# Side-chain replacements in an antibody Fv against ribosomal protein bS18

Target, small ribosomal subunit protein bS18: MPRKPDRKPAKDRPNPLDRAGITYIDYKDTELLRKFISDRGKIRSRRVTRVSSQQQRQLARAIKNAREMALLPYATR

Starting Fv, with its heavy (H:) and light (L:) chains each numbered sequentially: VH: EVKLQESGGGLVQPGGSMKLSCVASGFTFSEFWMSWVRQSPEKGLEWVAEITDKKYNYATHYAESVKGKFIISRDDSKSRLYLQMNSLRAEDTGIYYCVLNGYPKTLPPYWGQGTSVTVSS VL: DIQLTQSPAFMAASPGEKVTITCSVSSSVILMVVHWYQQKSETSPKPWIYGTSNLASGVPVRFSGSGSGTSYSLTISSMEAEDAATYYCQQDMEFPITFGGGTKLEIK

The predicted pose of the binder on its target:
């Protein structure tokens, strides 16, 4: 199958969770979770976060849990 | 106790080549990412290159100033890190340090004693 | 490229004085942290503070690190003669990995 043509190259970036040594993503750690949420409250895409697909799923789950526990607001605007 | 010992530095003429080596002990070398950092009076501390572990397919990254000239590599069975330096210029002169990054595990970074590289005619 | 600017480039402090060295980061990225190294004459840099606030092994508790975003600092609560050295900050969350220019700290 042909590969989709590459878009303009993004700047090469390390995986920030690996660099910070974060192996468990705690839904109660709202300071951490807020760094992965945009100003409008949407979870930032993997192109921006540069985390693994597994880590992205863990972040999404933790953010959902934090919102359900009223530790983070739901997306606005 | 983490130990890193560099070797292979010395005097080399411009355009020449040199290979640095670093022997590591006191930790499970294969589980950590490694770097080379150099130091000179003019530029201070300057990151040169990084190599990841087997889980990350030994991916490498280079400073723009050495990309295409230097090759970082590792031999996990011997706990050794290498830096092949080609097309050397005077601006490559400095003390070269072998550095344990502490990634992807959470260790503080550790530095070797350094090996001196002088590029002079 | 993320540039790290240390301030001051040079300072002297009397024994017992509180010392603060700053590291300004030209732009911040997700999970930005800053590492600090101590270097004395004729020796290699030693890890001093990693992950912004964690003391490396053997570092006296009079040292602390703090900061977030684009502003980070290393603080010595009470200066001692053995603390005279050059201190460097580093970021490693974006390529190229970069260091500050150093702060040379002397004892009065």
């Amino acid at each position: 199958m042909p590969r989709k043509p590459d878009r303009k190259p993004a700047k090469d970036r390390p995986n920030p969770l690996d660099r910070a040594g974060i192996t468990y993503i705690d839904y109660k750690d709202t300071e951490l979770l807020r760094k992965f949420i945009s100003d409008r409250g949407k979870i930032r895409s993997r192109r921006v976060t540069r985390v693994s697909s597994q880590q992205q799923r863990q972040l999404a789950r933790a953010i959902k849990n934090a919102r359900e526990m009223a530790l983070l607001p739901y997306a606005t605007r | 106790e983490v130990k890193l010992q560099e070797s292979g530095g010395g005097l080399v003429q411009p355009g020449g080549s040199m290979k640095l080596s670093c022997v590591a002990s006191g930790f499970t070398f294969s589980e950590f990412w490694m770097s080379w950092v150099r130091q000179s009076p003019e530029k201070g501390l300057e990151w040169v290159a990084e190599i990841t572990d087997k889980k990350y397919n030994y991916a490498t990254h280079y400073a723009e100033s050495v990309k295409g000239k230097f090759i970082i590599s590792r031999d996990d069975s011997k706990s050794r890190l290498y830096l092949q330096m080609n097309s050397l210029r005077a601006e490559d002169t400095g003390i070269y340090y072998c550095v344990l990054n502490g990634y992807p595990k959470t260790l503080p970074p550790y530095w070797g004693q350094g090996t001196s590289v002088t590029v002079s005619s | 490229d993320i540039q790290l600017t240390q301030s001051p480039a040079f300072m002297a402090a009397s024994p017992g004085e509180k010392v603060t060295i700053t590291c300004s980061v030209s732009s911040s990225v997700i999970l930005m942290v800053v590492h600090w190294y101590q270097q004395k004459s004729e020796t290699s840099p030693k890890p001093w503070i990693y992950g912004t606030s964690n003391l490396a092994s053997g570092v006296p508790v009079r040292f602390s690190g703090s900061g977030s975003g684009t502003s980070y600092s290393l603080t010595i609560s009470s200066m001692e003669a053995e603390d005279a050295a050059t201190y460097y900050c580093q970021q490693d969350m974006e390529f190229p990995i970069t260091f500050g220019g150093g702060t040379k700290l002397e004892i009065k």

Every structure and binding effect described here was predicted by computation, not measured.

1. The first trial changed L:Ile30 to Thr in CDR-L1 and L:Phe95 to Met in CDR-L3. The variant ranked worse than the starting design, which remained the template, the design on which further replacements were made. Neither could be placed reliably on the target, so no contacts explained the cost of a more polar L:30 combined with the loss of an aromatic ring.

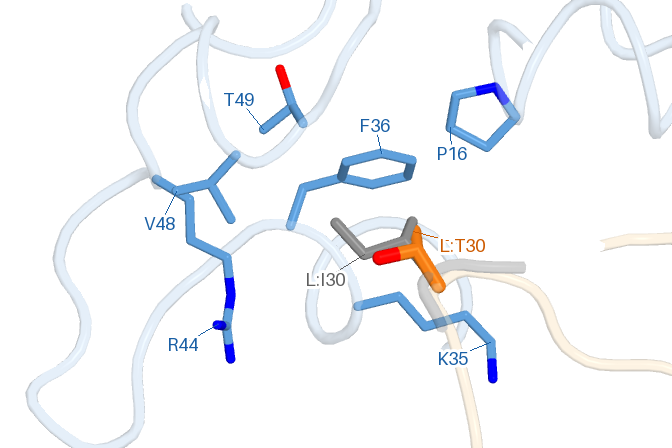
L:Ile30 to Thr, with the old side chain in gray, the new one in orange, and target residues including Pro16, Phe36 and Thr49 in blue. In every panel, a dashed line is a polar contact in that particular model; some don't hold up in repeat predictions, and the text doesn't count them.

2. H:Glu50 to Asp in CDR-H2 was paired with L:Met93 to Trp in CDR-L3. Together they were predicted to be damaging. One shortened an acidic side chain and the other exchanged a flexible chain for a bulky ring system, but with the binding geometry unresolved, the cause was unclear.

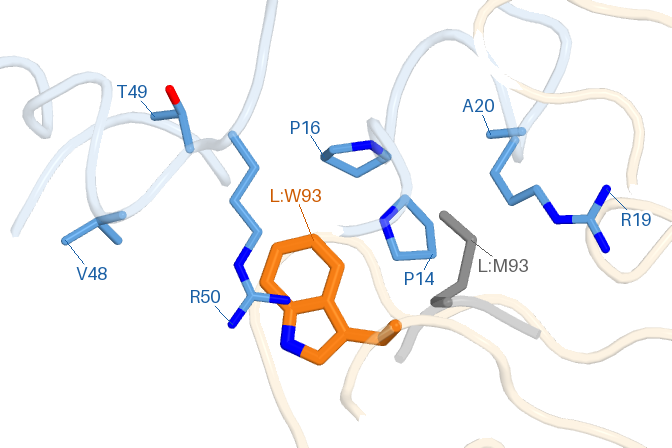
L:Met93 to Trp, with target residues including Pro14, Pro16, Arg19 and Ala20.

3. L:Leu31 to Ile in CDR-L1, combined with L:Phe95 to Thr, was predicted to be tolerated. Unlike the template, this variant took up a defined position: L:Ile31 lay against the target's nonpolar Pro16, Leu17, Ala20 and Phe36, while L:Thr95 made no lasting contact. The clearer model brought no better rank, and the template was kept.

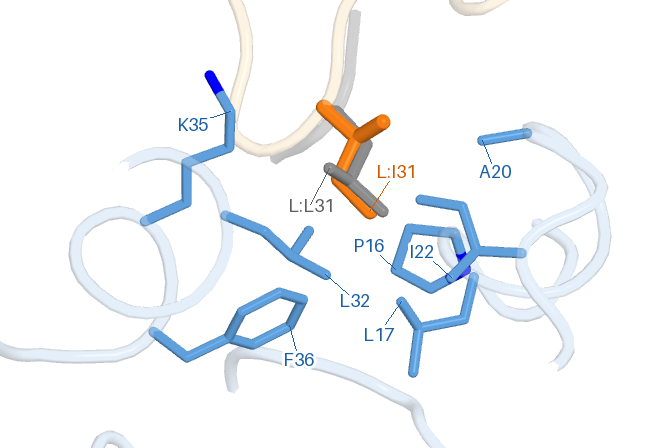
L:Leu31 to Ile, with target residues including Pro16, Leu17, Ala20 and Phe36.

4. Changing H:Glu50 to Tyr along with H:Thr106 to His in CDR-H3 left the rank about the same. The pair removed a negative charge and added two rings, yet the Fv's placement stayed uncertain. Neither replacement was carried forward.

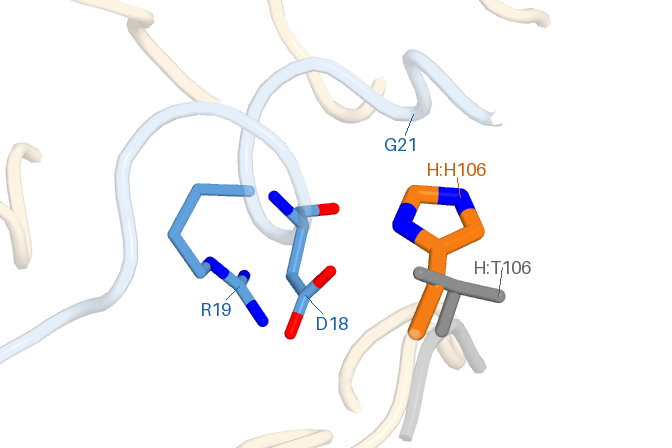
H:Thr106 to His, with the old binder laid onto the new pose beside target Asp18, Arg19 and Gly21.

5. On its own, L:Leu31 to Ile ranked level with the template and was not adopted. Leu and Ile share their size and hydrophobic character, which may explain the neutral result. The defined pose of trial 3 did not recur, so this replacement alone was not enough to produce it.

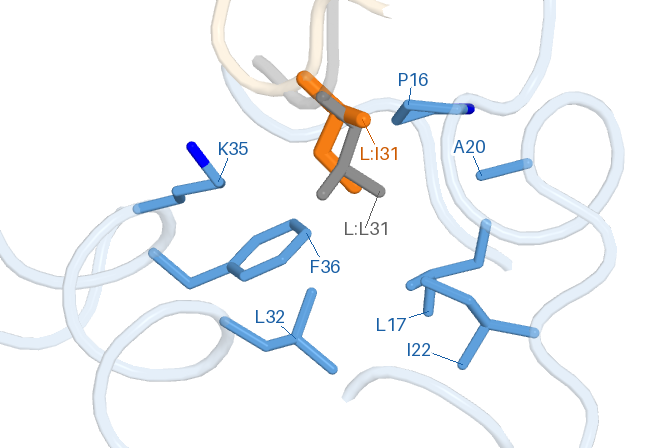
L:Leu31 to Ile, with target residues including Leu17, Leu32, Lys35 and Phe36.

6. The next variant carried L:Leu31 to Ala and L:Met93 to Leu, and it ranked worse. There was no dependable pose to interpret. Ala offers much less hydrophobic surface than Leu or Ile, a plausible cost, although the branched side chain at L:93 could equally have been responsible.

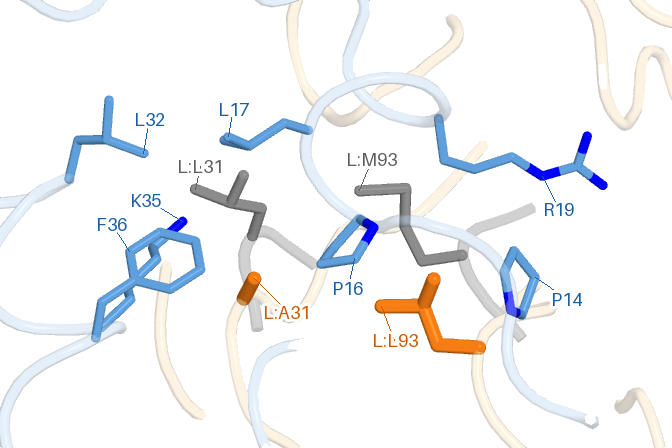
L:Leu31 to Ala and L:Met93 to Leu, with target residues including Pro16, Leu17, Arg19 and Phe36.

7. L:Leu31 to Val with L:Phe95 to Met was predicted to be damaging. Again the model gave no trustworthy contacts. L:Met95 had now appeared in two poorer variants, which cast suspicion on it, but each also had a shortened side chain in CDR-L1.

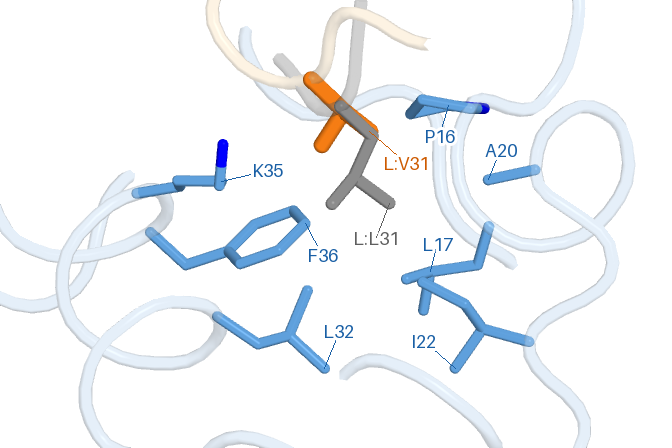
L:Leu31 to Val, with target residues including Pro16, Leu17, Leu32 and Phe36.

8. A single replacement, L:Ile30 to Gln, ranked worse, leaving the starting design as the template. Although the pose was unsettled, the loss could this time be assigned to one position. Gln is polar, like the Thr of trial 1, suggesting that L:30 preferred a hydrophobic side chain such as Ile.

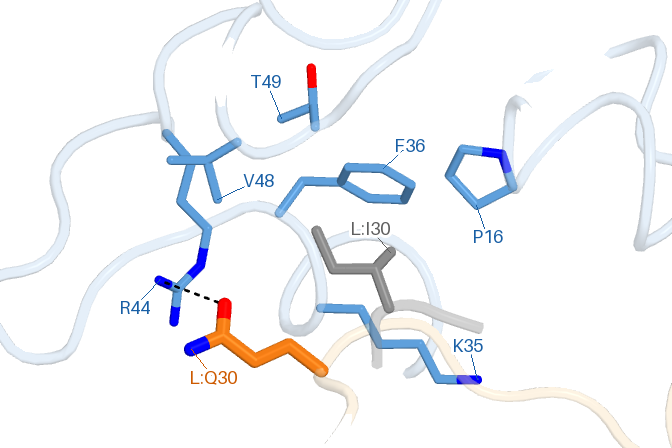
L:Ile30 to Gln, with target residues including Pro16, Phe36, Val48 and Thr49.

9. H:Tyr56 to Phe in CDR-H2 and H:Tyr103 to Asn in CDR-H3 were together predicted to be advantageous, and the variant became the template. The Fv now had a defined pose, with H:Phe56 resting against the target's Asp18 and H:Asn103 against its Ala20. Losing a hydroxyl at one site or a large ring at the other may have eased the fit to this short helix, but the two effects could not be separated.

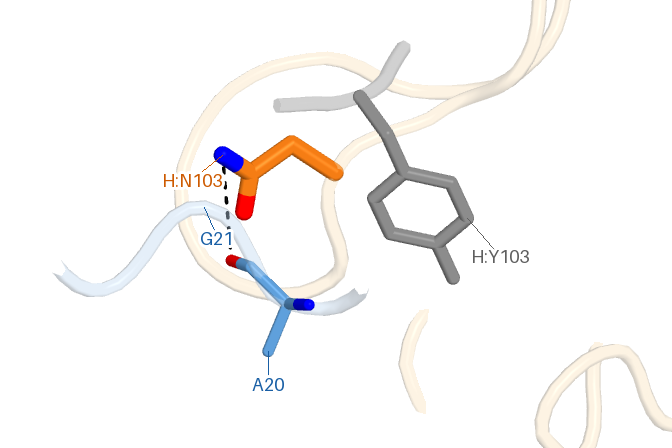
H:Tyr103 to Asn, with the old binder laid onto the new pose beside target Ala20 and Gly21.

10. H:Glu50 to Ser and H:Phe56 to Val gave a variant that ranked worse. In the template, H:Glu50 formed a salt bridge with the target's Arg19, and H:Phe56 lay against the neighboring Asp18. The variant no longer had a reliable pose. Ser is short and uncharged and Val lacks the reach of Phe, so either could have loosened the modelled hold on the helix.

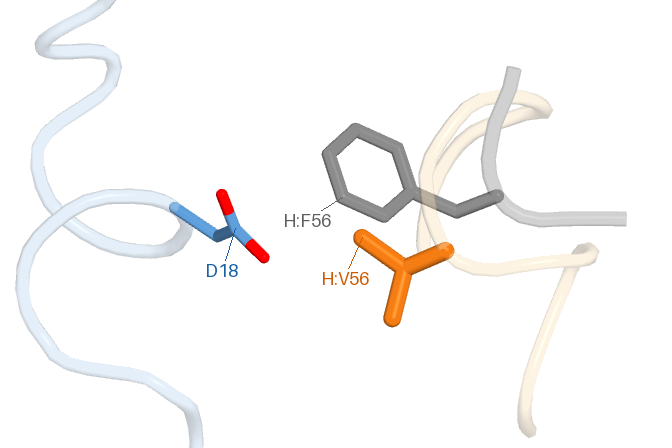
H:Phe56 to Val, with target Asp18.

11. This trial combined H:Glu50 to Gln with L:Ile30 to Tyr, a pair predicted to be severely damaging. The pose became uncertain. Gln resembles Glu in shape but cannot form the salt bridge to target Arg19. L:Ile30 had nestled against the target's Pro16, Phe36 and Thr49, where Tyr may have been too bulky or too polar.

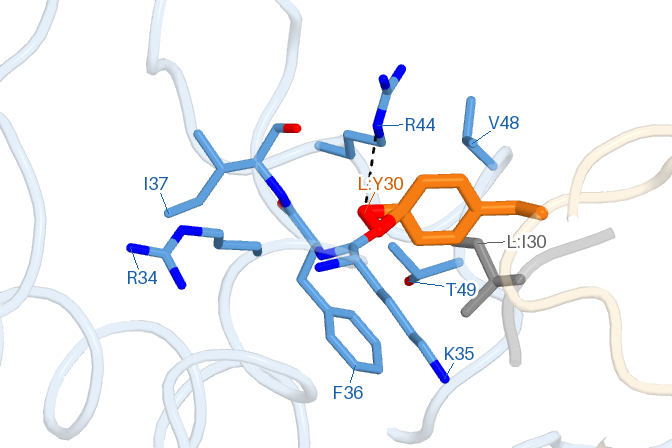
L:Ile30 to Tyr, with target residues including Phe36, Arg44, Val48 and Thr49.

12. H:Phe56 to His, together with L:Asp92 to His in CDR-L3, was predicted to be tolerated, and the template stood. H:His56 only grazed the target's Asp18, against which Phe had packed. L:His92 preserved a hydrogen bond to target Arg19. That bond came from the binder's backbone, which probably let it survive a very different side chain.

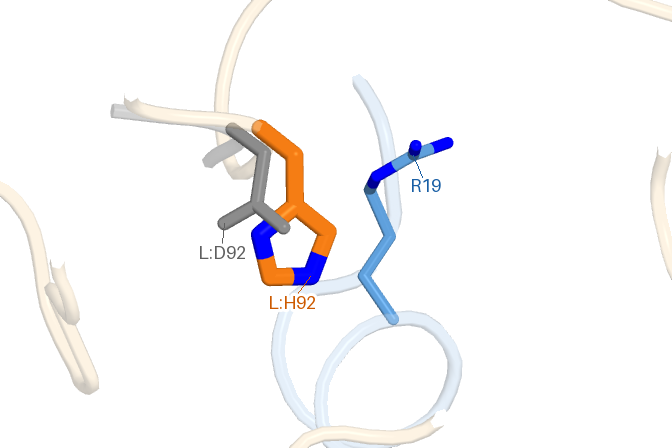
L:Asp92 to His, with target Arg19.

13. With L:Leu31 to Ile and, in CDR-L3, L:Ile97 to Gly, the design ranked far worse. L:Leu31 had covered the target's Pro16, Leu17, Lys35 and Phe36, whereas L:Ile97 had merely brushed its Arg19. The variant could not be positioned with confidence. Because L:Ile31 had been tolerated on the earlier template, Gly was the likelier cause: removing a side chain can destabilize a loop even when that side chain hardly meets the target.

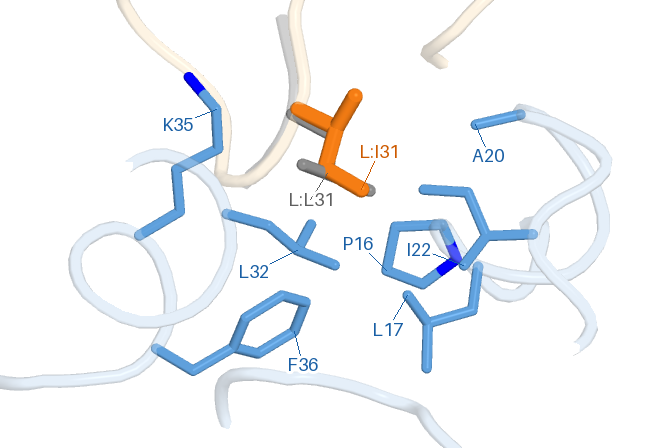
L:Leu31 to Ile, with target residues including Pro16, Leu17, Lys35 and Phe36.

14. Two CDR-L3 replacements, L:Asp92 to Ala and L:Glu94 to Leu, made little difference to the rank and were not kept. L:Ala92 retained the backbone hydrogen bond to target Arg19. The salt bridges from L:Glu94 to the target's Arg13 and Arg50 gave way to Leu lying against Arg13, and H:His61 lost a hydrogen bond to target Asp12. Either those polar contacts contributed little, or the replacements compensated for them.

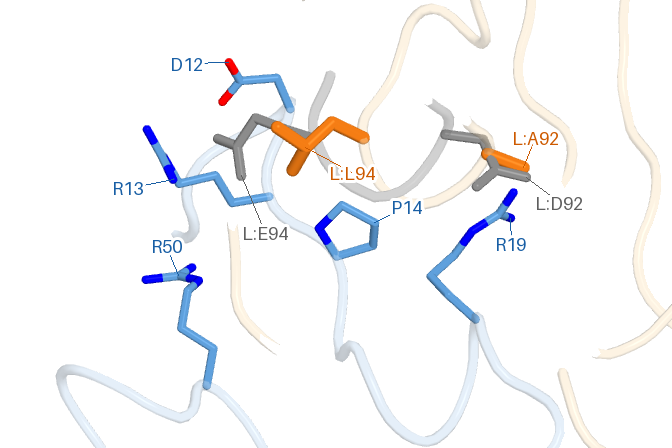
L:Glu94 to Leu and L:Asp92 to Ala, with target Asp12, Arg13, Pro14, Arg19 and Arg50.

15. Made alone, L:Asp92 to Gln ranked better and entered the template. The backbone hydrogen bond to target Arg19 persisted, and L:Glu94 gained packing against target Arg13. His and Ala had also removed the negative charge without a gain, though each came with a second replacement. Gln may have subtly adjusted the loop, but its own contacts did not explain the improvement.

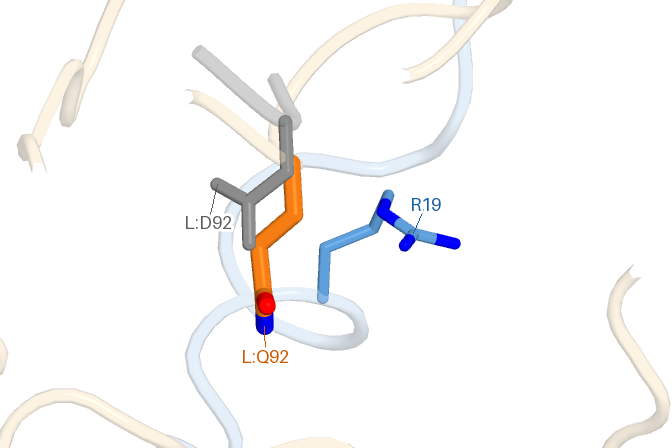
L:Asp92 to Gln, with target Arg19.

16. In CDR-H3, H:Asn103 to Arg was combined with H:Pro104 to Val. The pair was predicted to be advantageous and was carried forward. Asn had by now only skimmed the target's Ala20 and Gly21, whereas Arg settled against Gly21. H:Val104 kept the packing on Ala20 and added a hydrogen bond between the two backbones. Proline restricts a loop and lacks an amide hydrogen, so its removal plausibly allowed that bond, although neither replacement was tested alone. Elsewhere, H:Lys105 came to rest on target Ile22, L:Gln92 gained a hydrogen bond to the backbone of target Arg19, and L:Glu94 lost its packing on target Arg13.

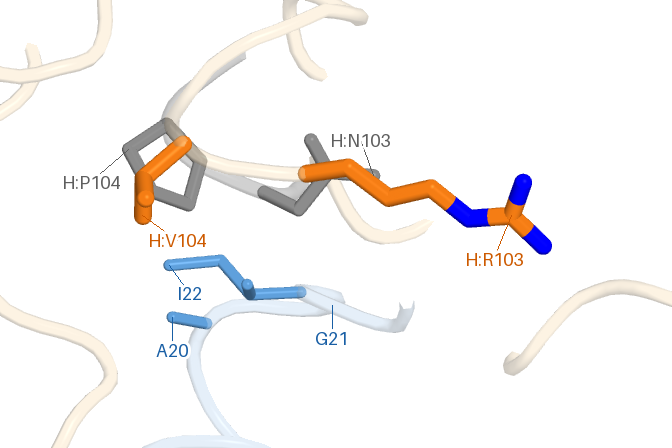
H:Pro104 to Val and H:Asn103 to Arg, with target Ala20, Gly21 and Ile22.

17. L:Met93 to Val was predicted to be damaging. Met had stretched across the target's Pro16, Arg19 and Ala20, while Val made only glancing contact with Pro14 and Arg19. The pose shifted, and L:Gln92 lost its hydrogen bond to the backbone of target Arg19. A long, flexible side chain seemed to fit best here, consistent with the poorer variants containing Trp or Leu.

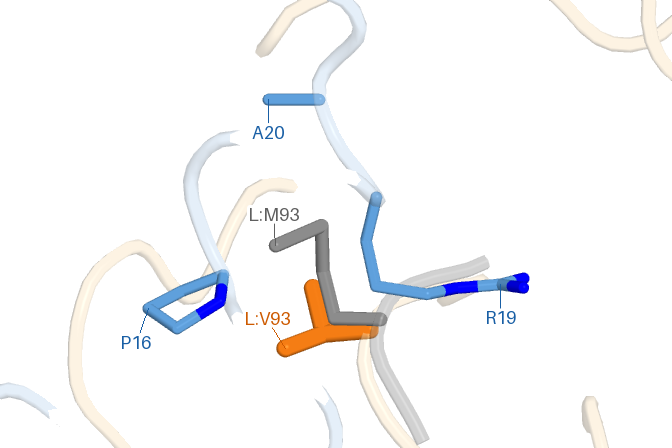
L:Met93 to Val, with target Pro16, Arg19 and Ala20.

18. The replacement L:Phe95 to Arg ranked worse, and the template was retained. The Phe ring had lain against the target's Pro14 and Arg19. The new side chain instead put a positive charge close to Arg19, so repulsion probably compounded the loss of packing.

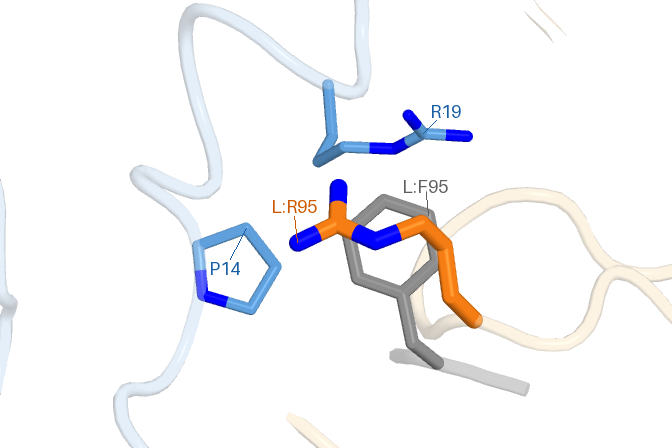
L:Phe95 to Arg, with target Pro14 and Arg19.

The best design overall came from trial 16: VH: EVKLQESGGGLVQPGGSMKLSCVASGFTFSEFWMSWVRQSPEKGLEWVAEITDKKFNYATHYAESVKGKFIISRDDSKSRLYLQMNSLRAEDTGIYYCVLNGRVKTLPPYWGQGTSVTVSS VL: DIQLTQSPAFMAASPGEKVTITCSVSSSVILMVVHWYQQKSETSPKPWIYGTSNLASGVPVRFSGSGSGTSYSLTISSMEAEDAATYYCQQQMEFPITFGGGTKLEIK

It differed from the start by H:Tyr56 to Phe, H:Tyr103 to Arg, H:Pro104 to Val and L:Asp92 to Gln. It ranked far better than the starting design, and its interface was predicted with moderate confidence.

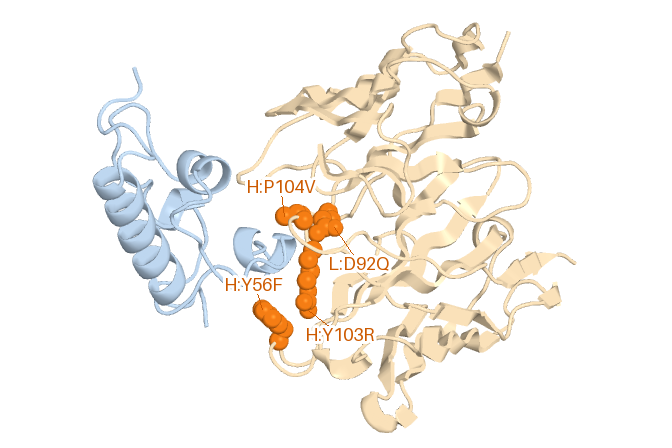
The whole final complex, with the target in pale blue, the binder in pale orange, and the side chains that differ from the start as orange spheres.

The predictions favored a binder that surrounded the target's helix from Pro16 to Ala20, and especially Arg19. That arginine met an acid at H:Glu50, aromatic rings at H:Trp33 and L:Phe95, a flexible nonpolar chain at L:Met93 and hydrogen bonds from L:Gln92, while H:Phe56 covered target Asp18. In CDR-L1 they favored large aliphatic side chains, L:Ile30 and L:Leu31, against the hydrophobic surface around the target's Pro16 and Phe36. The preferred CDR-H3 placed H:Arg103 against target Gly21, bonded the backbone of H:Val104 to target Ala20, and let H:Lys105 lie on target Ile22 while forming a salt bridge with target Asp29.

The clearest things to avoid were a polar side chain at L:30, a short branched one at L:93 and a positive charge at L:95. Less certainly, because the evidence came from paired replacements, the predictions also disfavored Gly at L:97 and removal of the acid at H:50 once it was paired with target Arg19.